# Shaping a minibinder against a Microbacteriaceae plasmid activator

A phenylalanine in a proline-rich loop marks this site on the plasmid replication, integration and excision activator from Microbacteriaceae. Nearby lie strands bearing aromatic side chains and a loop rich in aspartate. The binder is a helical protein of 71 residues.

The target sequence is: MPVKKTGLPVISETYFGGPAYAVGEVEQLMEFENGQAVKQQHDPRTNKPMWTVRVFDADPEAPKGQGEVTVKIVSATHPTLPPELPGLPFRPVIFDDLVVVPYVKEGAGRPRVAYSLRAGGIRPAIVKKAGDS

The starting binder is: NKEEGILIFHFVRKLGLNFGQPETLKKYIKRALKYLKKEGISFKSKDDVEEYVDSLSEEEKESLKDSIANN

Structure prediction before any mutation:
Amino acid sequence: MPVKKTGLPVISETYFGGPAYAVGEVEQLMEFENGQAVKQQHDPRTNKPMWTVRVFDADPEAPKGQGEVTVKIVSATHPTLPPELPGLPFRPVIFDDLVVVPYVKEGAGRPRVAYSLRAGGIRPAIVKKAGDS
Amino acid sequence: NKEEGILIFHFVRKLGLNFGQPETLKKYIKRALKYLKKEGISFKSKDDVEEYVDSLSEEEKESLKDSIANN
């Protein structure tokens, strides 16, 4: 089967089995030269700045070591995250225009298929039920 | 703190509990923490979580899942 360079569009809730759980802050995706961050990367298709966010996948079927992923976000402005759940470091989010890009990862031993995630946006996964009857 | 919450998240996820709702996640983490304190278990890494859960029999896993989900 041919590998699609533009990636496979997916629905965020379907891919993550519900919300993704972001931890920490949205960071700039930096380009490095000689071990030093020199500038924020920009998406070559749109020329918009790129950002990253660390998220946790609630799917118990996720492969070992892949319950935590980094998602790249293409956005003209710094994406904002919802507040943490009370008493927990998790910020439930949904990604817009999520794309899964398979690639061959070189490593010790056999090459492996790995997945890169790119989104066009991020928003709160808040289901507001408080106060209604 | 934050690191503890993340490790408990991995613990609950590795047990196979479903928490696509944030309120369910809160409940499961609280109950899992109570269980771990009672057993005297402390995780220092994600690998410790996986090793502990993998050491449980399927019967032990199901009993623990039921306890967390229903208590």
């Amino acid at each position: 089967m041919p590998v699609k360079k533009t990636g496979l569009p997916v629905i965020s809730e379907t891919y993550f089995g519900g919300p993704a759980y972001a931890v920490g802050e949205v960071e700039q995706l930096m380009e490095f030269e000689n071990g030093q961050a020199v500038k924020q990367q920009h998406d070559p298709r749109t020329n918009k700045p790129m950002w990253t966010v660390r998220v946790f996948d609630a799917d118990p079927e996720a492969p070992k070591g892949q319950g935590e992923v980094t998602v790249k976000i293409v956005s003209a402005t710094h994406p904002t995250l919802p507040p943490e759940l009370p008493g927990l470091p998790f910020r439930p989010v949904i990604f817009d225009d999520l794309v899964v890009v398979p690639y061959v990862k070189e490593g010790a031993g056999r090459p492996r298929v790995a997945y890169s995630l790119r989104a066009g946006g991020i928003r709160p996964a808040i289901v507001k039920k408080a106060g209604d009857s | 703190n934050k690191e503890e919450g993340i490790l408990i998240f991995h613990f609950v996820r590795k047990l196979g509990l479903n928490f696509g709702q944030p309120e369910t996640l809160k409940k499961y983490i609280k109950r899992a923490l109570k269980y771990l304190k009672k057993e005297g278990i402390s995780f220092k890494s994600k690998d410790d979580v996986e090793e502990y859960v993998d050491s449980l029999s399927e019967e032990e896993k199901e009993s623990l899942k039921d306890s967390i989900a229903n208590n």

Every structure and binding outcome described here is computed rather than measured. Each mutant is compared with the parent sequence, meaning the best design so far. Mutations always refer to the binder, which initially has no reliably predicted position on the target.

## L25E

What does an acid in the binder's second helix do? L25E is predicted to weaken binding. Neither version docks reliably, so contacts cannot explain the loss, and Leu25 stays.

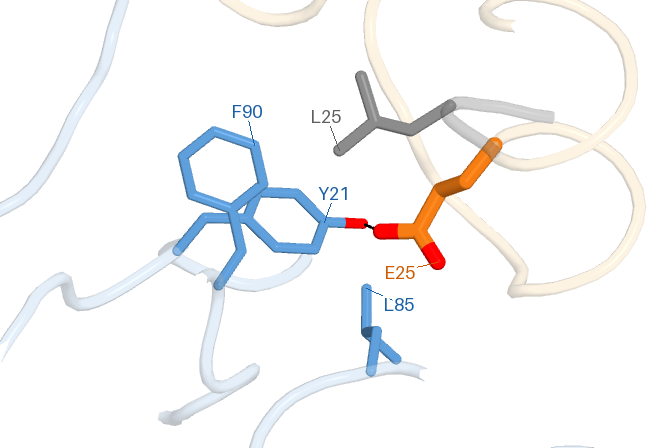
L25E is shown by target Tyr21, Leu85 and Phe90, with the old side chain gray, the new one orange and the target's residues blue. Throughout, dashed lines are the polar contacts of just the one model drawn; only those that persist from model to model count as bonds in the text.

## Q21I/P22L

How do two aliphatic residues fare where the binder's loop enters helix 2? This mutant is inferior by the score. Its placement is as uncertain as the parent's, leaving no contacts to interpret, and both mutations are dropped.

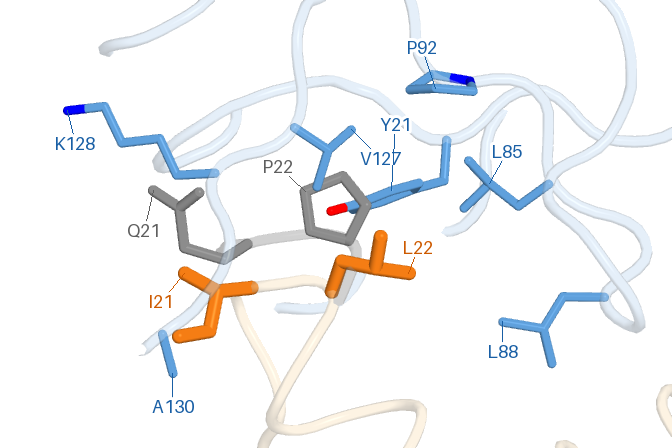
Q21I/P22L appears with target residues including Tyr21, Leu85, Leu88 and Pro92.

## L25I

Can one hydrophobic isomer stand in for another? L25I is predicted to weaken binding, so leucine remains. Isoleucine branches nearer the backbone and generally suits helices less well, but without a dependable pose the cause is unknown.

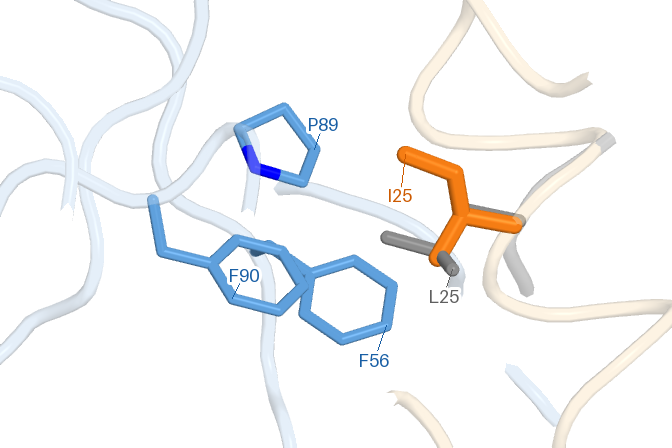
L25I is drawn by target Phe56, Pro89 and Phe90, with the old binder laid onto the new pose.

## Q21Y

What comes of an aromatic ring in the binder's loop? Q21Y scores about level with the parent sequence and is not kept. The new tyrosine only grazes the target's own Tyr21.

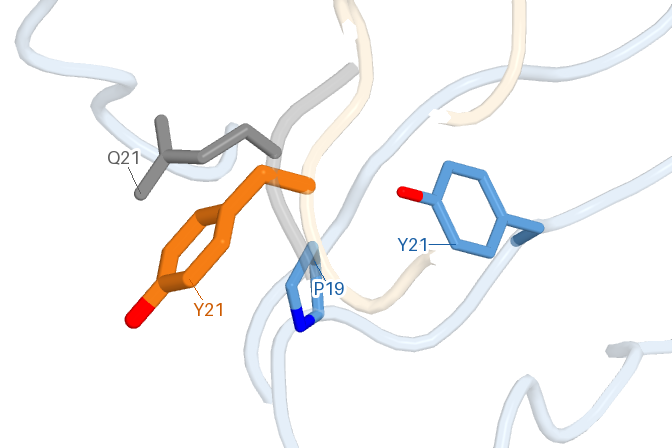
Q21Y is shown beside target Pro19 and Tyr21.

## F19L/Q21K

What if that loop trades a ring for leucine and gains a positive charge? The pair is predicted to strengthen binding and becomes the parent sequence.

A defined pose emerges. Binder Leu19 rests against target Ala58 and hydrogen-bonds through its backbone to target Tyr21, which binder Lys21 merely brushes. Leucine may fit here more easily than phenylalanine, although the two mutations are not tested separately.

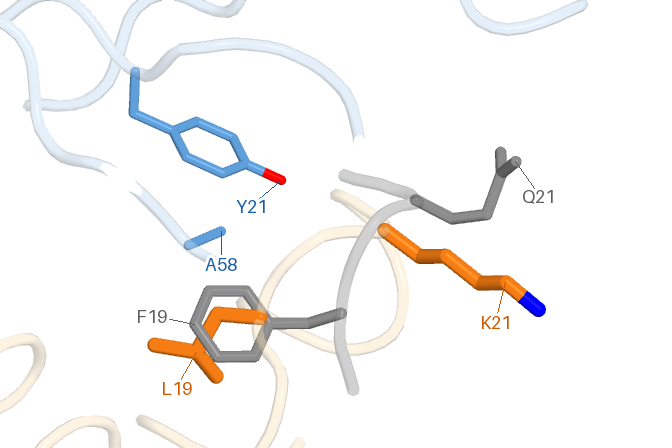
F19L/Q21K appears with target Tyr21 and Ala58.

## H10L

Does it matter if a histidine in helix 1 becomes leucine? H10L is superior by the score and is carried forward.

Binder His10 has no consistent partner, whereas Leu10 lies against target Phe56 and Gly67. Binder Arg13 also gains a hydrogen bond to the backbone of target Gln66. A nonpolar side chain plausibly suits the neighboring aromatic ring better than a polar one.

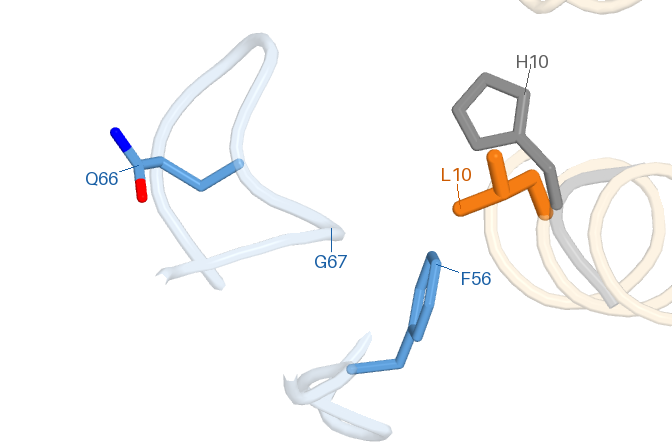
H10L is shown with target Phe56, Gln66 and Gly67.

## F9Y/L19F/G20Y

How does the binder respond to three aromatic substitutions? The mutant is far inferior by the score and is discarded, with no reliable pose remaining.

In the parent, binder Phe9 nestles among target Tyr21, Phe56, Ala58 and Phe90, where an added hydroxyl could be hard to bury. Binder Gly20 skims the target around Pro19 and Tyr21, perhaps leaving little room for a ring, and L19F undoes an earlier mutation. Any of the three could be responsible.

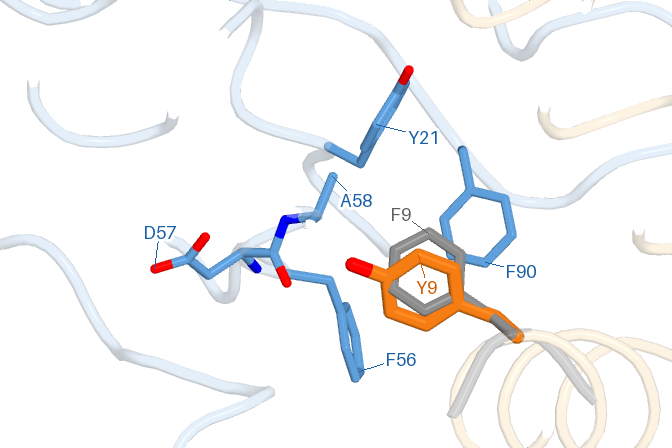
F9Y is drawn among target Tyr21, Phe56, Asp57, Ala58 and Phe90, with the mutant laid onto the earlier pose.

## K2E/L19F

What happens when a charge reversal accompanies phenylalanine at position 19? Binding is predicted to weaken sharply, and the parent sequence stands.

Binder Lys2 forms a salt bridge with target Glu84 and leans on Pro89, so a glutamate there might be repelled. Yet this mutant, like every design with Phe19, fails to dock dependably, and the charge alone cannot be blamed.

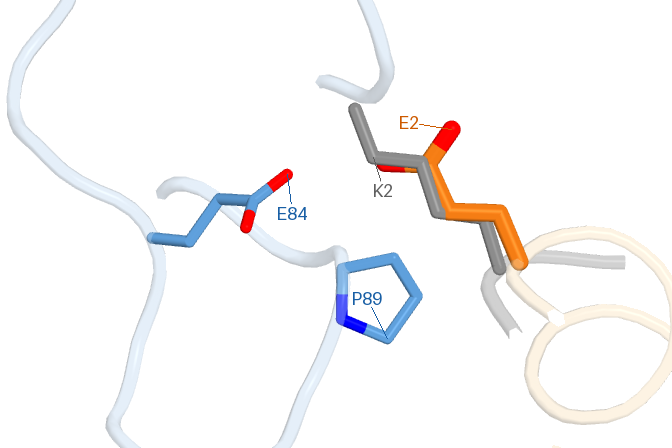
K2E is drawn by target Glu84 and Pro89, with the mutant laid onto the earlier pose.

## R13H/K46R

What follows from removing an arginine in helix 1 and adding one in helix 3? The combination is inferior by the score and is not adopted.

Binder Arg13 hydrogen-bonds to the backbone of target Asp57, Asp59 and Gln66 and lies against Gly67. The shorter histidine keeps only the bonds to the aspartates. Binder Arg46 forms a salt bridge with target Glu68, which Lys46 only brushes. The lost reach at position 13 may outweigh that gain.

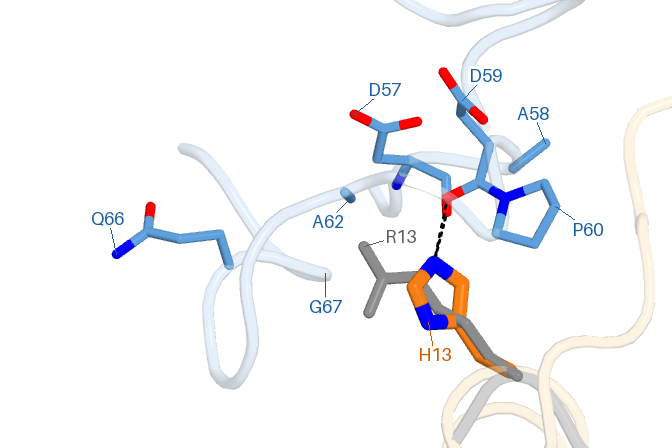
R13H appears with target residues including Asp57, Asp59, Gln66 and Gly67.

## K2L/L10V/I29W

How does a set of hydrophobic replacements across helices 1 and 2 fare? It is predicted to weaken binding greatly and is rejected.

The pose becomes uncertain. Binder Leu2 cannot form lysine's salt bridge with target Glu84, Val10 may fall short of target Phe56, and Trp29 may crowd target Leu88, which Ile29 contacts. Their separate effects are unknown.

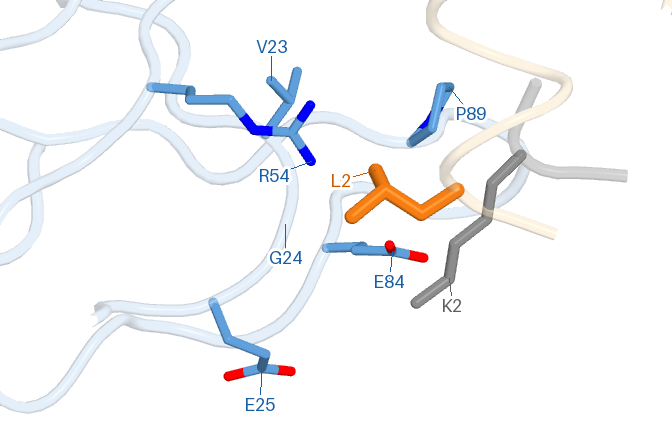
K2L is shown with target residues including Arg54, Glu84 and Pro89.

## L19E

Can position 19 carry a negative charge? L19E is far inferior by the score, so Leu19 stays.

The mutant has no dependable placement, and the contacts with target Tyr21 and Ala58 can no longer be assigned. Glutamate has the same backbone as leucine, which implicates the side chain. A carboxylate probably sits poorly against the small, nonpolar Ala58, between the target's Asp57 and Asp59.

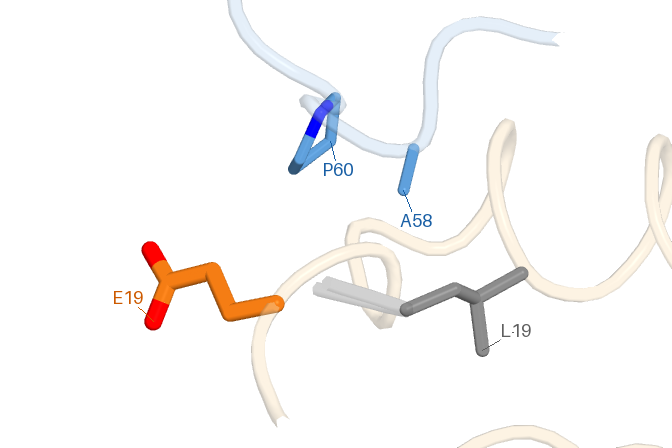
L19E is drawn by target Ala58 and Pro60, with the mutant laid onto the earlier pose.

## G5Y/K26I/E50F

What does one hydrophobic or aromatic substitution in each helix do? This mutant is superior by the score and becomes the parent sequence.

Binder Gly5 hardly reaches target Phe90, but Tyr5 spreads across Leu88, Pro89 and Phe90. Binder Ile26 settles against target Leu85 and Leu88, where Lys26 only skims the loop. Binder Phe50 grazes target Gly65, while Glu50 has no regular partner.

Some contacts disappear: binder Lys2 loses its salt bridge with target Glu84, Ile6 leaves target Phe90, and Leu10 leaves target Phe56. Better coverage of the hydrophobic loop likely compensates, though no single mutation can be credited.

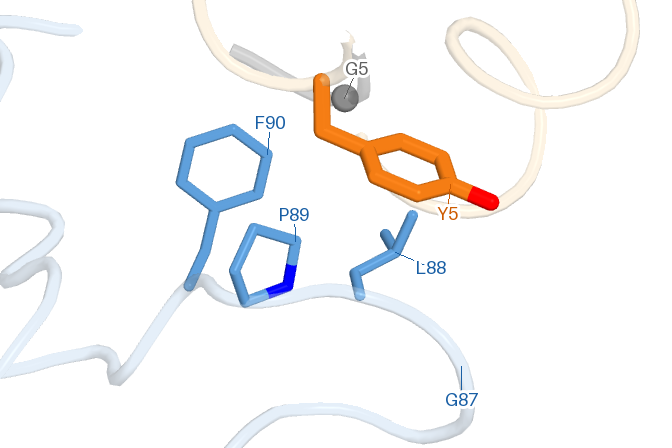
G5Y is shown with target Gly87, Leu88, Pro89 and Phe90.

## D47E

Does lengthening an acid in helix 3 matter? D47E leaves predicted binding essentially unchanged and is not kept. Neither side chain consistently meets the target.

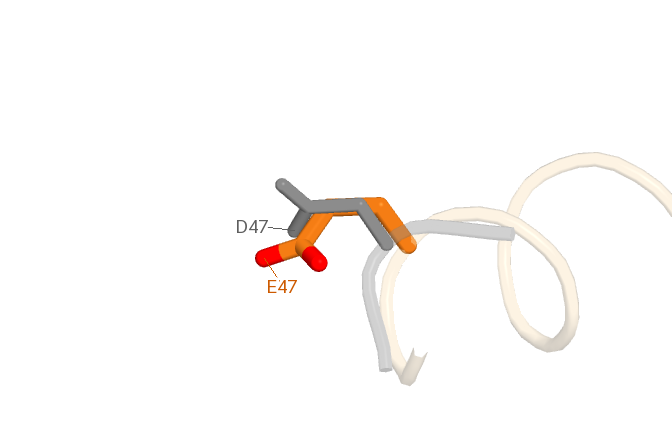
D47E is shown with no target residue close enough to draw.

## R13N/L19N/F50G

What do two asparagines and a glycine bring? Together they are predicted to weaken binding substantially, and all are dropped.

Binder Asn13 touches target Phe56 and Ala58 but lacks arginine's hydrogen bonds to the Asp57 and Asp59 backbone. Binder Asn19 loses leucine's hold on target Tyr21 and Ala58, and Gly50 gives up a faint contact with target Gly65.

Binder Ile6 and Leu10 regain their aromatic partners, but Phe9, Asn18 and Pro22 separate from target Asp57, Pro60 and Pro92, respectively. The lost backbone bonds are a plausible cause of the decline.

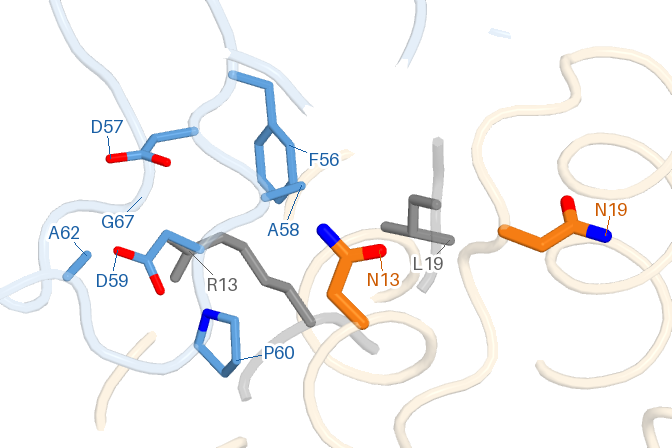
R13N and L19N appear with target residues including Phe56, Asp57, Ala58 and Asp59.

## R13Y/L19E

How does tyrosine at position 13 combine with glutamate at 19? The mutant is far inferior by the score and is set aside.

With no trustworthy pose, the parent's hydrogen bonds to the backbone of target Asp57, Ala58 and Asp59 are no longer supported. L19E alone causes a large loss in an earlier parent, so this says little about tyrosine itself.

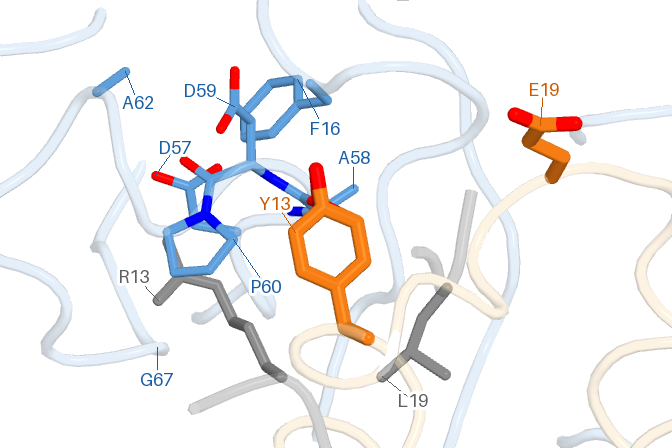
R13Y/L19E is shown with target residues including Asp57, Ala58, Asp59 and Pro60.

## L17E/E23D

What results from a new acid in the loop and a shorter one in helix 2? Binding is predicted to weaken, and the parent sequence is retained.

Binder Glu17 brushes target Ala58 and Pro60 just as Leu17 does. Binder Asp23 grazes target Val127 and Lys128, whereas Glu23 has no steady partner, and binder Arg13 adds contacts with target Ala58 and Asp59. These shifts do not explain the loss.

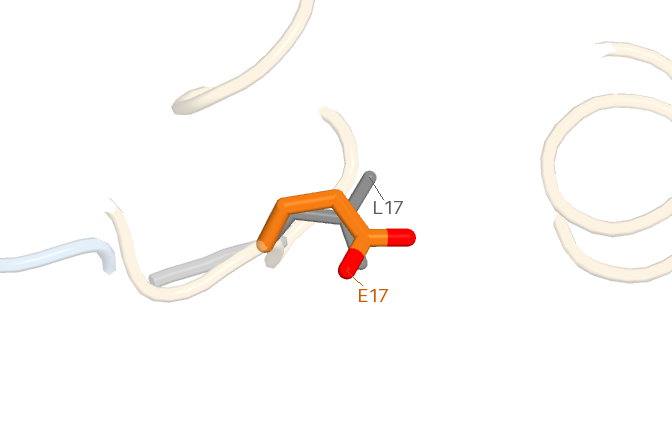
L17E is shown without any target residue near enough to draw.

## The resulting design

The best design carries G5Y/H10L/F19L/Q21K/K26I/E50F. It is far superior to the start by the score, and its interface is predicted with confidence.

Its sequence is: NKEEYILIFLFVRKLGLNLGKPETLIKYIKRALKYLKKEGISFKSKDDVFEYVDSLSEEEKESLKDSIANN

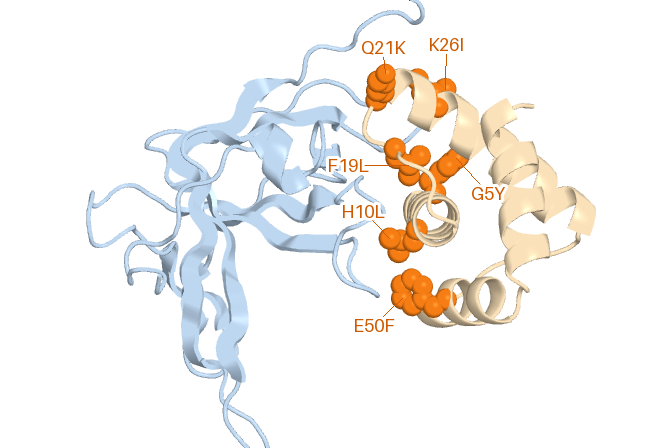
The whole complex is shown with the target pale blue, the binder pale orange and side chains that differ from the start as orange spheres.

## What this target wants from a binder

The predictions favor broad hydrophobic coverage around target Phe90. Binder Tyr5 covers Leu88 through Phe90, while Phe9 lies among target Tyr21, Phe56 and Phe90. Aliphatic binder residues fill in around them: Ile6 against target Val23 and Phe56, Leu25 against Tyr21 and Phe90, and Ile26 and Ile29 against Leu88. Binder Pro22 meets target Pro19, Leu85 and Pro92. Leucine is favored over histidine at position 10, although its contact with target Phe56 does not persist.

Along the target's loop from Asp57 to Pro60, the models favor backbone hydrogen bonds, supplied by the long side chain of binder Arg13 and the main chain of Leu19. Binder Glu3 and Lys46 add salt bridges to target Arg54 and Glu68, though neither is tested alone.

The predictions argue most clearly against glutamate at position 19, and also against glutamate or isoleucine at 25. Phenylalanine or asparagine at 19 and replacements for Arg13 look unfavorable too, but that evidence comes only from combined mutations.